Side-chain swaps in a nanobody against a NADAR family protein

The target was a NADAR family protein from Actinomycetes. Its site consisted mainly of helices, with adjoining loops, and mixed hydrophobic side chains with polar and charged ones.

Target sequence: MEGEVYPSVEHAYWALSAAEAADRTRIRQAPSAREARERGGRARRRADWPRLRLAVMAALLRAKFTQHPALAEVLVSTGEAPISYTGAAESPFWRDAPGGAGRNWTGRLLEVVRAELLLRRSGPVPP

Starting nanobody: QVQLQESGGGLVQPGGSLRLSCAASGDVDSIFVMGWYRQAPGHQRELVAVKISDGRTTYTESVKGRFTISRDNARKMVYLQMNSLKPEDTAVYYCNAYDDGDIFRLGDGYQYWGQGTQVTVSS

Computed backbone of the complex, before any changes:
Amino acid sequence: MEGEVYPSVEHAYWALSAAEAADRTRIRQAPSAREARERGGRARRRADWPRLRLAVMAALLRAKFTQHPALAEVLVSTGEAPISYTGAAESPFWRDAPGGAGRNWTGRLLEVVRAELLLRRSGPVPP
Amino acid sequence: QVQLQESGGGLVQPGGSLRLSCAASGDVDSIFVMGWYRQAPGHQRELVAVKISDGRTTYTESVKGRFTISRDNARKMVYLQMNSLKPEDTAVYYCNAYDDGDIFRLGDGYQYWGQGTQVTVSS
């Protein structure tokens, strides 16, 4: 994962979720995150994916904000505000949904990453 | 689809000032965040300042109080006013931008860079 270059979190998420190597390649080669999601949705899932997906997404989001310091500043600038992820293409596990059906794990993980970034900036607490 | 061009670099004495400019062209209305990075010889590129489209700004600690980022949307410009310059500020300065698809989406963000402008602070 860390040694592999992915164009986006969507590319990485869906490629890592795919059971077949051919599908992983097809997903990595998608010209956009939207196409990666579409190709990923058609691929056969790893049997253990429901158990792994939260940890994988957390790692991908940490990598994203390490690789993009300007975006890390944007994330930190949201302070303590709750983060609601409302992406239309995400499942209710990852997003808020009307009627309270959503689990909003993308938003919740972004809040965790935001807190981790702030912890590193406070300086006196060792990793 | 977004092009960034920096200007305003040069040679200045310690304690002096420079104003860097970044002209943006193309699909600039989609830009969510703009910023400045710098890279000194032998060092990694580092973030200097960020301007979010909602008006918020942030700065790396070593430049707080000395540098100011601002944006003129009518002229499609972003600026970095650099005051009280120190030899440690010597670097190539790069303008950087992201479109609004990148920060809270799992997806399609595009990152854009300018070519860089040299700032040298030397007595």
């Amino acid at each position: 994962m860390e040694g592999e270059v992915y164009p986006s979190v969507e590319h990485a998420y869906w490629a890592l979720s795919a059971a077949e190597a051919a599908d992983r390649t097809r997903i990595r080669q998608a010209p956009s995150a939207r196409e990666a999601r579409e190709r990923g949705g058609r691929a056969r899932r790893r049997a253990d994916w429901p158990r792994l997906r939260l940890a994988v997404m957390a790692a991908l989001l940490r990598a994203k904000f390490t690789q993009h310091p300007a975006l890390a500043e944007v994330l930190v600038s949201t302070g303590e505000a709750p983060i609601s992820y409302t992406g239309a293409a995400e499942s209710p596990f990852w997003r808020d949904a009307p009627g309270g059906a959503g689990r909003n794990w993308t938003g919740r993980l972004l809040e965790v990453v935001r807190a981790e970034l702030l912890l590193r900036r406070s300086g006196p607490v060792p990793p | 689809q977004v092009q960034l061009q920096e200007s305003g670099g040069g040679l200045v004495q310690p304690g002096g000032s420079l104003r860097l400019s970044c002209a943006a062209s193309g699909d600039v209305d989609s830009i969510f965040v703009m910023g400045w990075y710098r890279q000194a010889p032998g060092h990694q590129r580092e973030l200097v300042a960020v301007k979010i489209s909602d008006g918020r700004t942030t700065y790396t600690e070593s430049v707080k109080g000395r540098f100011t980022i601002s944006r003129d949307n009518a002229r499609k410009m972003v600026y970095l006013q650099m005051n009280s310059l120190k030899p440690e500020d010597t670097a190539v300065y790069y303008c950087n931008a992201y479109d609004d698809g990148d920060i809270f989406r799992l997806g399609d963000g595009y990152q854009y860079w300018g070519q860089g402008t040299q700032v040298t602070v030397s007595s």

Nothing was measured experimentally; all structures and binding effects were computed predictions. Numbering runs sequentially along each chain rather than by an antibody scheme, and residues belong to the binder unless assigned to the target. Each candidate was made from, and compared with, the parent, meaning the best design so far.

The first candidate combined Y98L and I103V in CDR3. Y98 had hydrogen-bonded to target H68 and lain against target H68, A70 and L71, while I103 touched target F65, L71 and V74. Predicted engagement fell sharply, and no reliable pose emerged. Loss of the tyrosine's ring and hydroxyl was a possible cause, though neither swap was isolated.

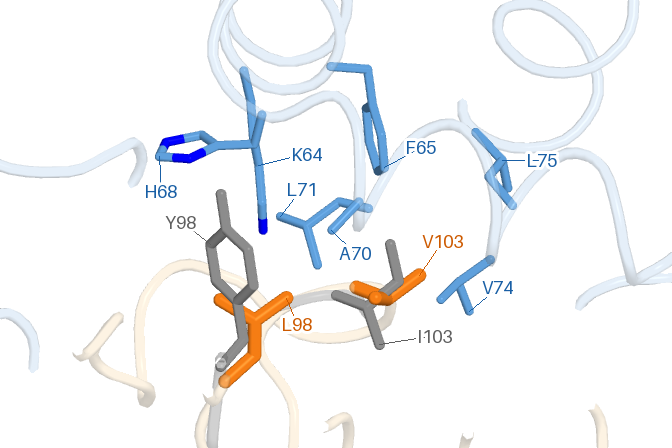
Y98L and I103V near target H68, L71 and V74, with old side chains gray, new ones orange and target residues blue. Here and below, any dashes link polar atoms that lie close in one sampled model; some don't hold up in repeat predictions, and the text doesn't count them.

I103V was next combined with R105S and G109P in CDR3. The R105 backbone had hydrogen-bonded to target K64, and G109 had no steady contact. With these swaps, modelled binding was enhanced, and the candidate became the parent. V103 and S105 kept the old contacts, V103 added a backbone bond to target K64, P109 met target H68 and L71, and L106 reached target Y85. Proline may have stiffened the loop, but the credit could not be divided.

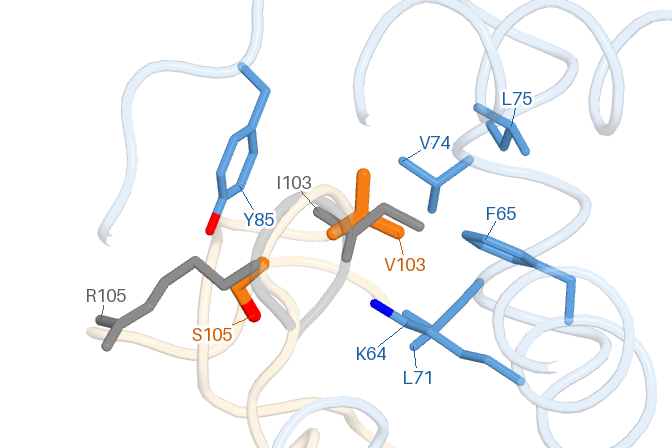
I103V and R105S near target K64, F65, L71 and V74.

Y98G removed the side chain lying against target H68, A70 and L71. The binder was predicted to bind far worse and could not be placed with confidence, suggesting that the tyrosine anchored CDR3.

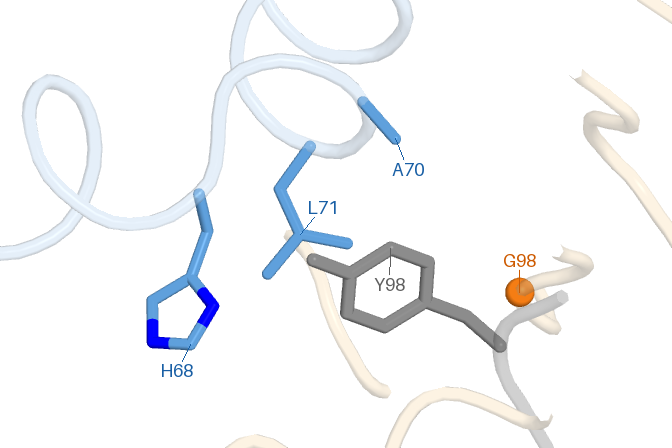
Y98G beside target H68, A70 and L71.

In CDR2, I52M and T58I replaced an isoleucine touching target V74 and a threonine hydrogen-bonded to target E73. According to the model, the pair greatly decreased binding, leaving the pose uncertain. Methionine's flexibility or the missing hydroxyl could have been responsible.

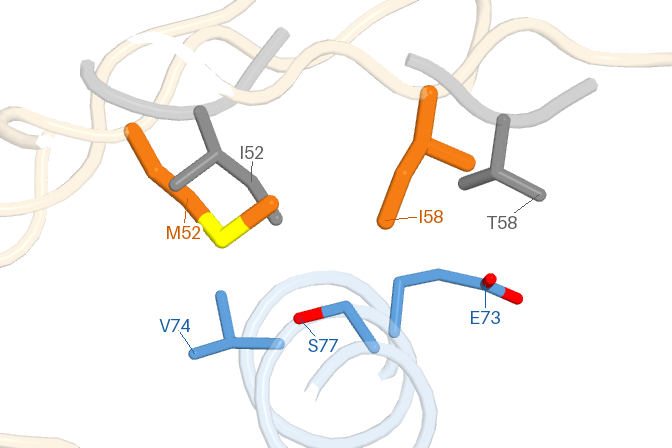
I52M and T58I beside target E73 and V74.

S105Y, D108Y and P109Q came together in CDR3. S105 had bonded to target K64, D108 had grazed target P7, S8, H11 and A33, and P109 had rested on target H68 and L71. Incorporating them reduced predicted affinity. Y105 kept the backbone bond, Y108 touched target P7, and Q109 hydrogen-bonded to target K64, perhaps a poor exchange for proline's packing.

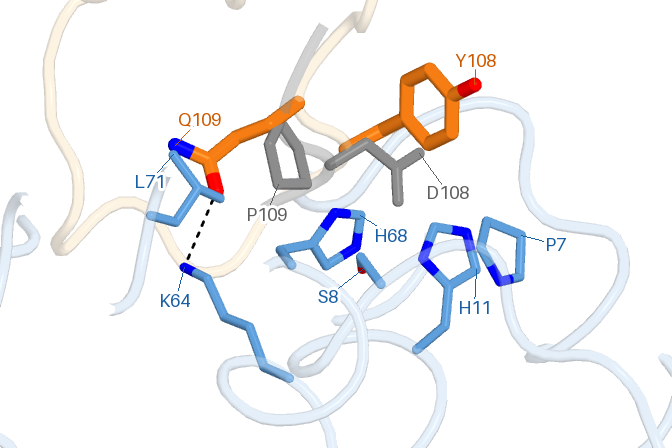
D108Y and P109Q near target P7, K64 and H68.

V50I enlarged a CDR2 residue lying on target A70 and E73, while S105D changed the serine bonded to target K64. Carrying both, the binder was expected to attach less firmly. The contacts persisted and did not explain the loss.

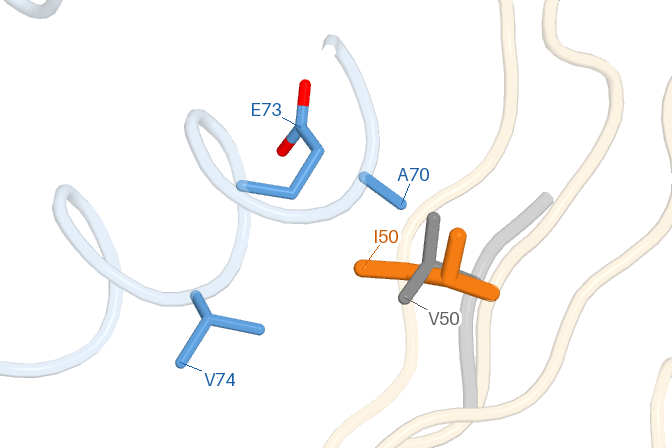
V50I beside target A70 and E73.

R56V and P109Y replaced a CDR2 arginine hydrogen-bonded to target S77 and the proline on target H68 and L71. Computed engagement was greatly reduced, with no dependable pose. Lost hydrogen bonds or a reshaped CDR3 might have accounted for this.

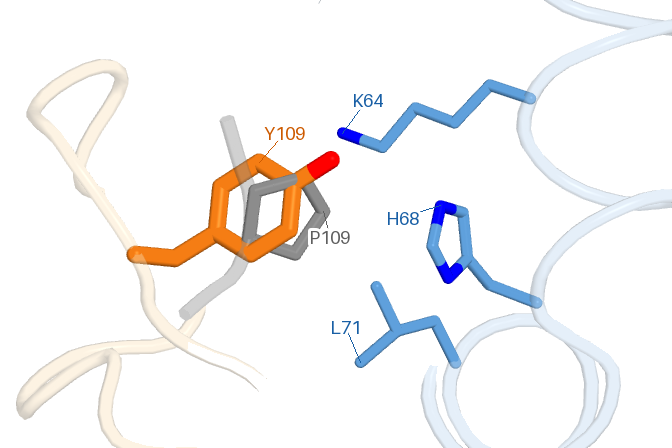
P109Y, laid onto the parent's pose, near target K64, H68 and L71.

F32Y added a hydroxyl to a CDR1 ring touching target L71 and V74. Predicted binding was roughly maintained, and the parent was kept. Y32 touched only target V74, suggesting that the other contact mattered little.

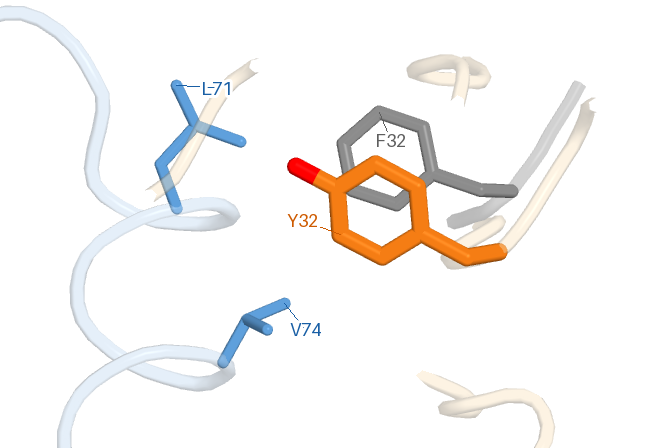
F32Y beside target L71 and V74.

V50G removed the side chain resting on target A70 and E73. The binder was predicted to bind much worse, and its placement became uncertain. Glycine probably left a gap against the helix or loosened the binder's strand.

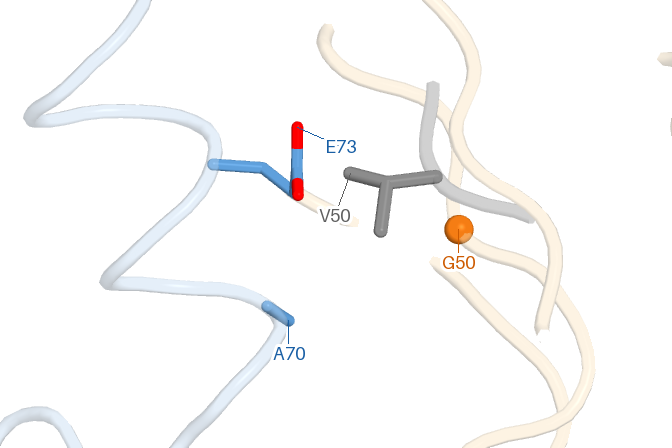
V50G beside target A70 and E73.

T58R replaced the threonine hydrogen-bonded to target E73. In the model, binding was essentially unaffected, and the swap was not kept. R58 packed against target E73 and formed a salt bridge with it, but repulsion from nearby target R121 may have cancelled the benefit.

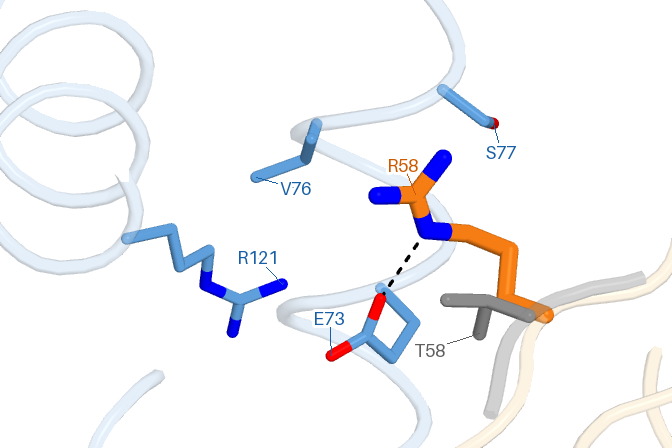
T58R near target E73 and R121.

D102T changed a CDR3 aspartate that had no steady target contact. The swap boosted predicted affinity and was carried forward. T102 touched target L71 and made a backbone hydrogen bond to target K64. A neutral side chain plausibly suited this partly hydrophobic surface better than a carboxylate.

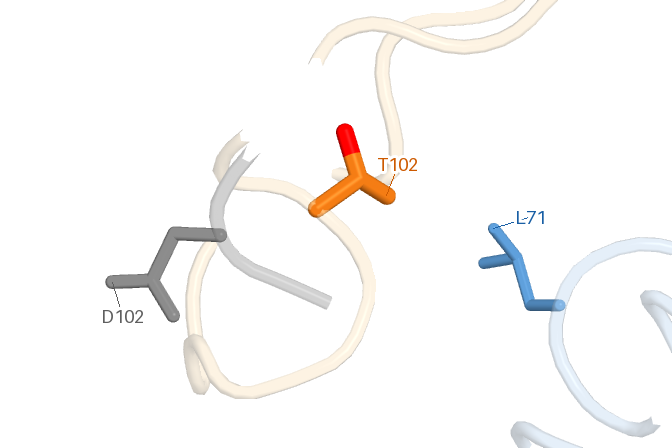
D102T beside target L71.

V33I in CDR1 accompanied S105D and L106I. V33 had touched target V74, and S105 target K64. L106 had nestled among target V9, E10, M57, Y85 and T106, with backbone bonds to the first two. This binder was expected to attach less firmly. I33 and D105 kept their contacts, but I106 lost target Y85, T106 and the bond to target V9, perhaps because isoleucine branches nearer the backbone. Elsewhere, F104 gained target T78, framework Y37 lost its bond to target A70, and V50 left target E73.

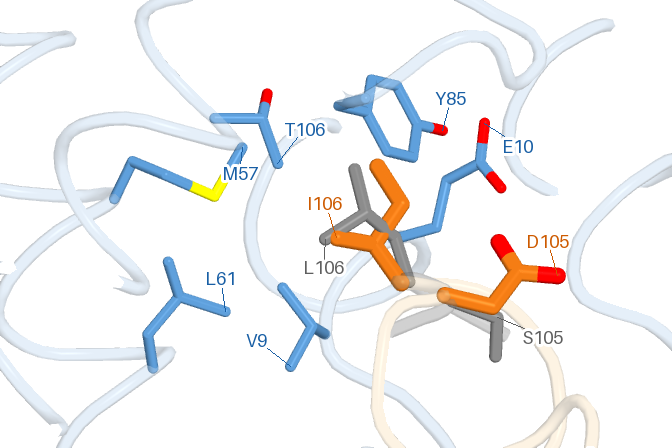
L106I and S105D near target V9, E10, M57 and Y85.

I52F and G107D altered the isoleucine on target V74 and a CDR3 glycine skimming target S8, E10 and A33. Predicted engagement dropped steeply, without a trustworthy pose. The ring may have been too bulky, or the aspartate repelled by target E10.

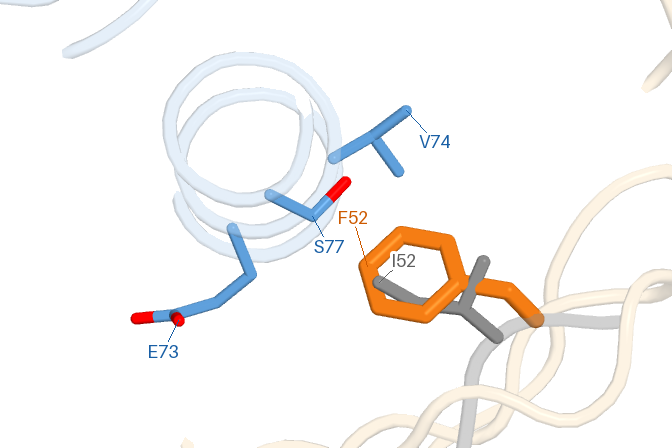
I52F near target E73, V74 and S77.

R56N shortened the residue that lay against target S77 and bonded to its backbone. With this swap, modelled binding was much reduced. N56 only brushed target S77, presumably lacking arginine's reach.

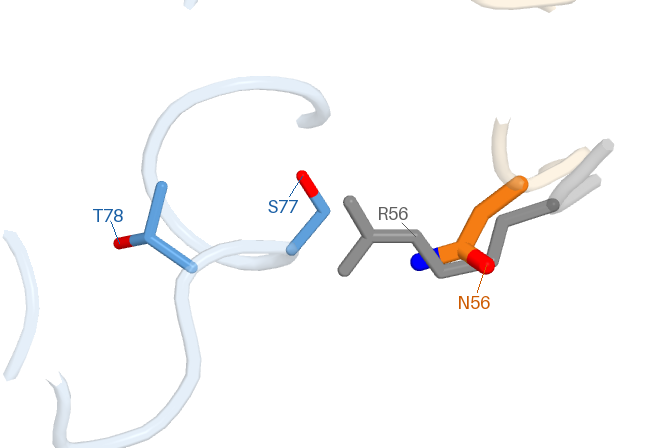
R56N beside target S77 and T78.

V50L, R56D and G107I changed the valine on target A70 and E73, the arginine on target S77, and the glycine near target S8, E10 and A33. The binder was predicted to bind far worse and had no well-defined pose. Losing arginine might have sufficed, although crowding at the other positions was also possible.

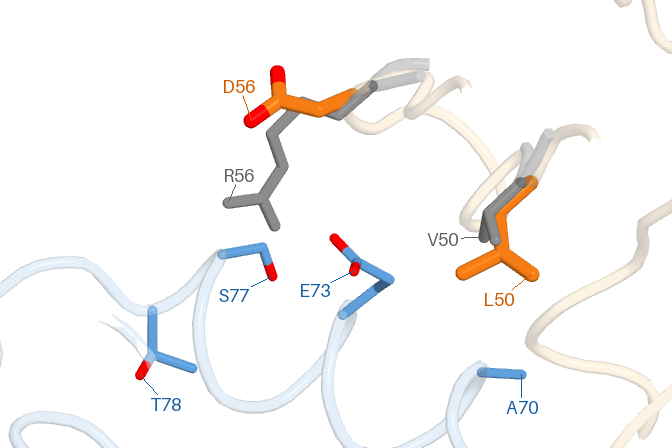
V50L and R56D near target A70, E73 and S77.

Y110K and Q111E lay late in CDR3, where Y110 made no steady contact and Q111 grazed target H68. According to the model, the pair increased binding, and both entered the parent. The contacts were unchanged and offered no explanation.

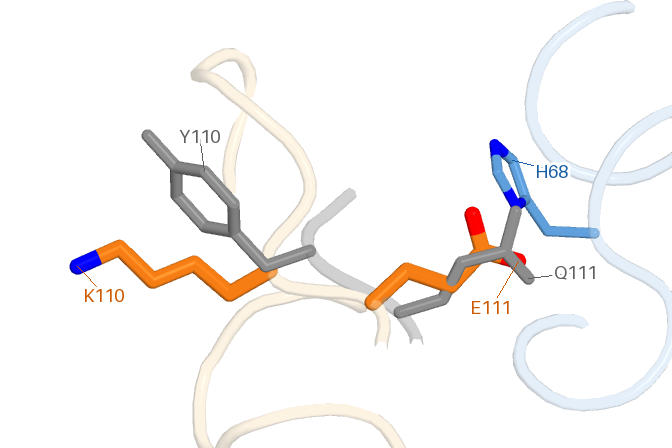
Y110K and Q111E near target H68.

M34V, at a CDR1 position without steady contact, was paired with T58R, at the threonine bonded to target E73. Incorporating them scarcely altered predicted affinity, and neither was kept. V34 gained no contact, while R58 again bridged to target E73 near the like charge of target R121.

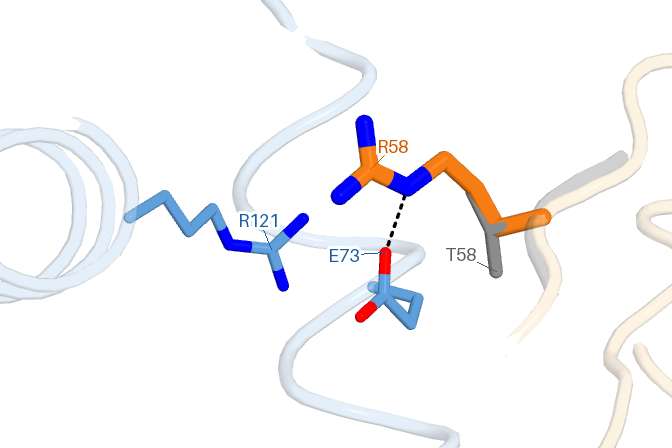
T58R near target E73 and R121.

T102D, S105R and E111N replaced two residues with backbone bonds to target K64, of which T102 also touched target L71, and a glutamate grazing target H68. Carrying these, the binder was expected to attach far less firmly. All three kept their contacts, although L106 stopped packing against target E10. Contacts explained little, but two of the swaps reversed earlier accepted changes, and the altered charges may have mattered.

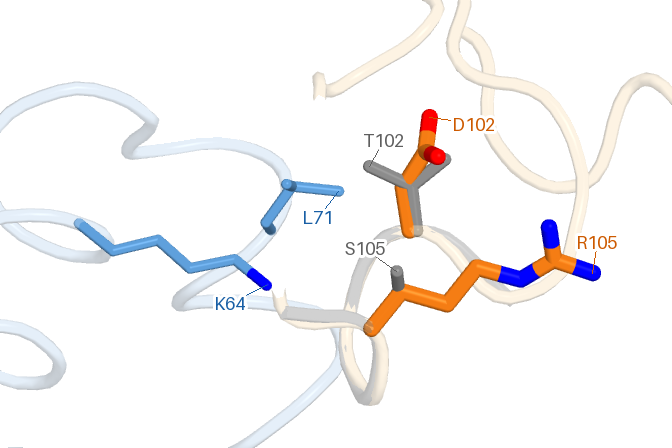
T102D and S105R near target K64 and L71.

The best design overall carried D102T, I103V, R105S, G109P, Y110K and Q111E, all in CDR3. It was predicted to bind far better than the starting nanobody, with a confidently modelled interface.

Final sequence: QVQLQESGGGLVQPGGSLRLSCAASGDVDSIFVMGWYRQAPGHQRELVAVKISDGRTTYTESVKGRFTISRDNARKMVYLQMNSLKPEDTAVYYCNAYDDGTVFSLGDPKEYWGQGTQVTVSS

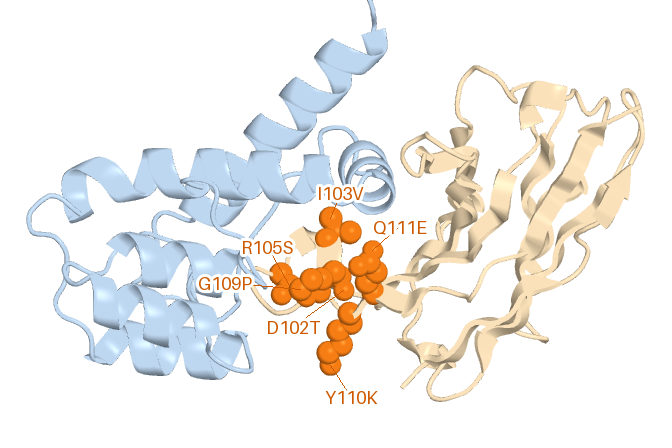
The final complex, with the target pale blue, the binder pale orange and the changed side chains as orange spheres.

The predictions favored a binder that covered the target from H68 to S77, with tyrosine at 98, valine at 50 and a long, hydrogen-bonding arginine at 56. F32, V33 and I52 surrounded target V74, and framework Y37 and L47 met target P69 and A70. In CDR3, they favored compact, neutral T102, V103 and S105, whose backbones bonded to target K64, and leucine at 106 beside target V9 and M57. F104 rested on target I83, D108 on target S32 and A33, and P109 ultimately on target S8.

Tyrosine at 32 and arginine at 58 were tolerated without predicted gain. The models argued most clearly against glycine at 50 or 98 and against shortening R56. They also disfavored enlarging V50 or replacing I52, L106, G107 or P109, though that evidence came only from combined swaps.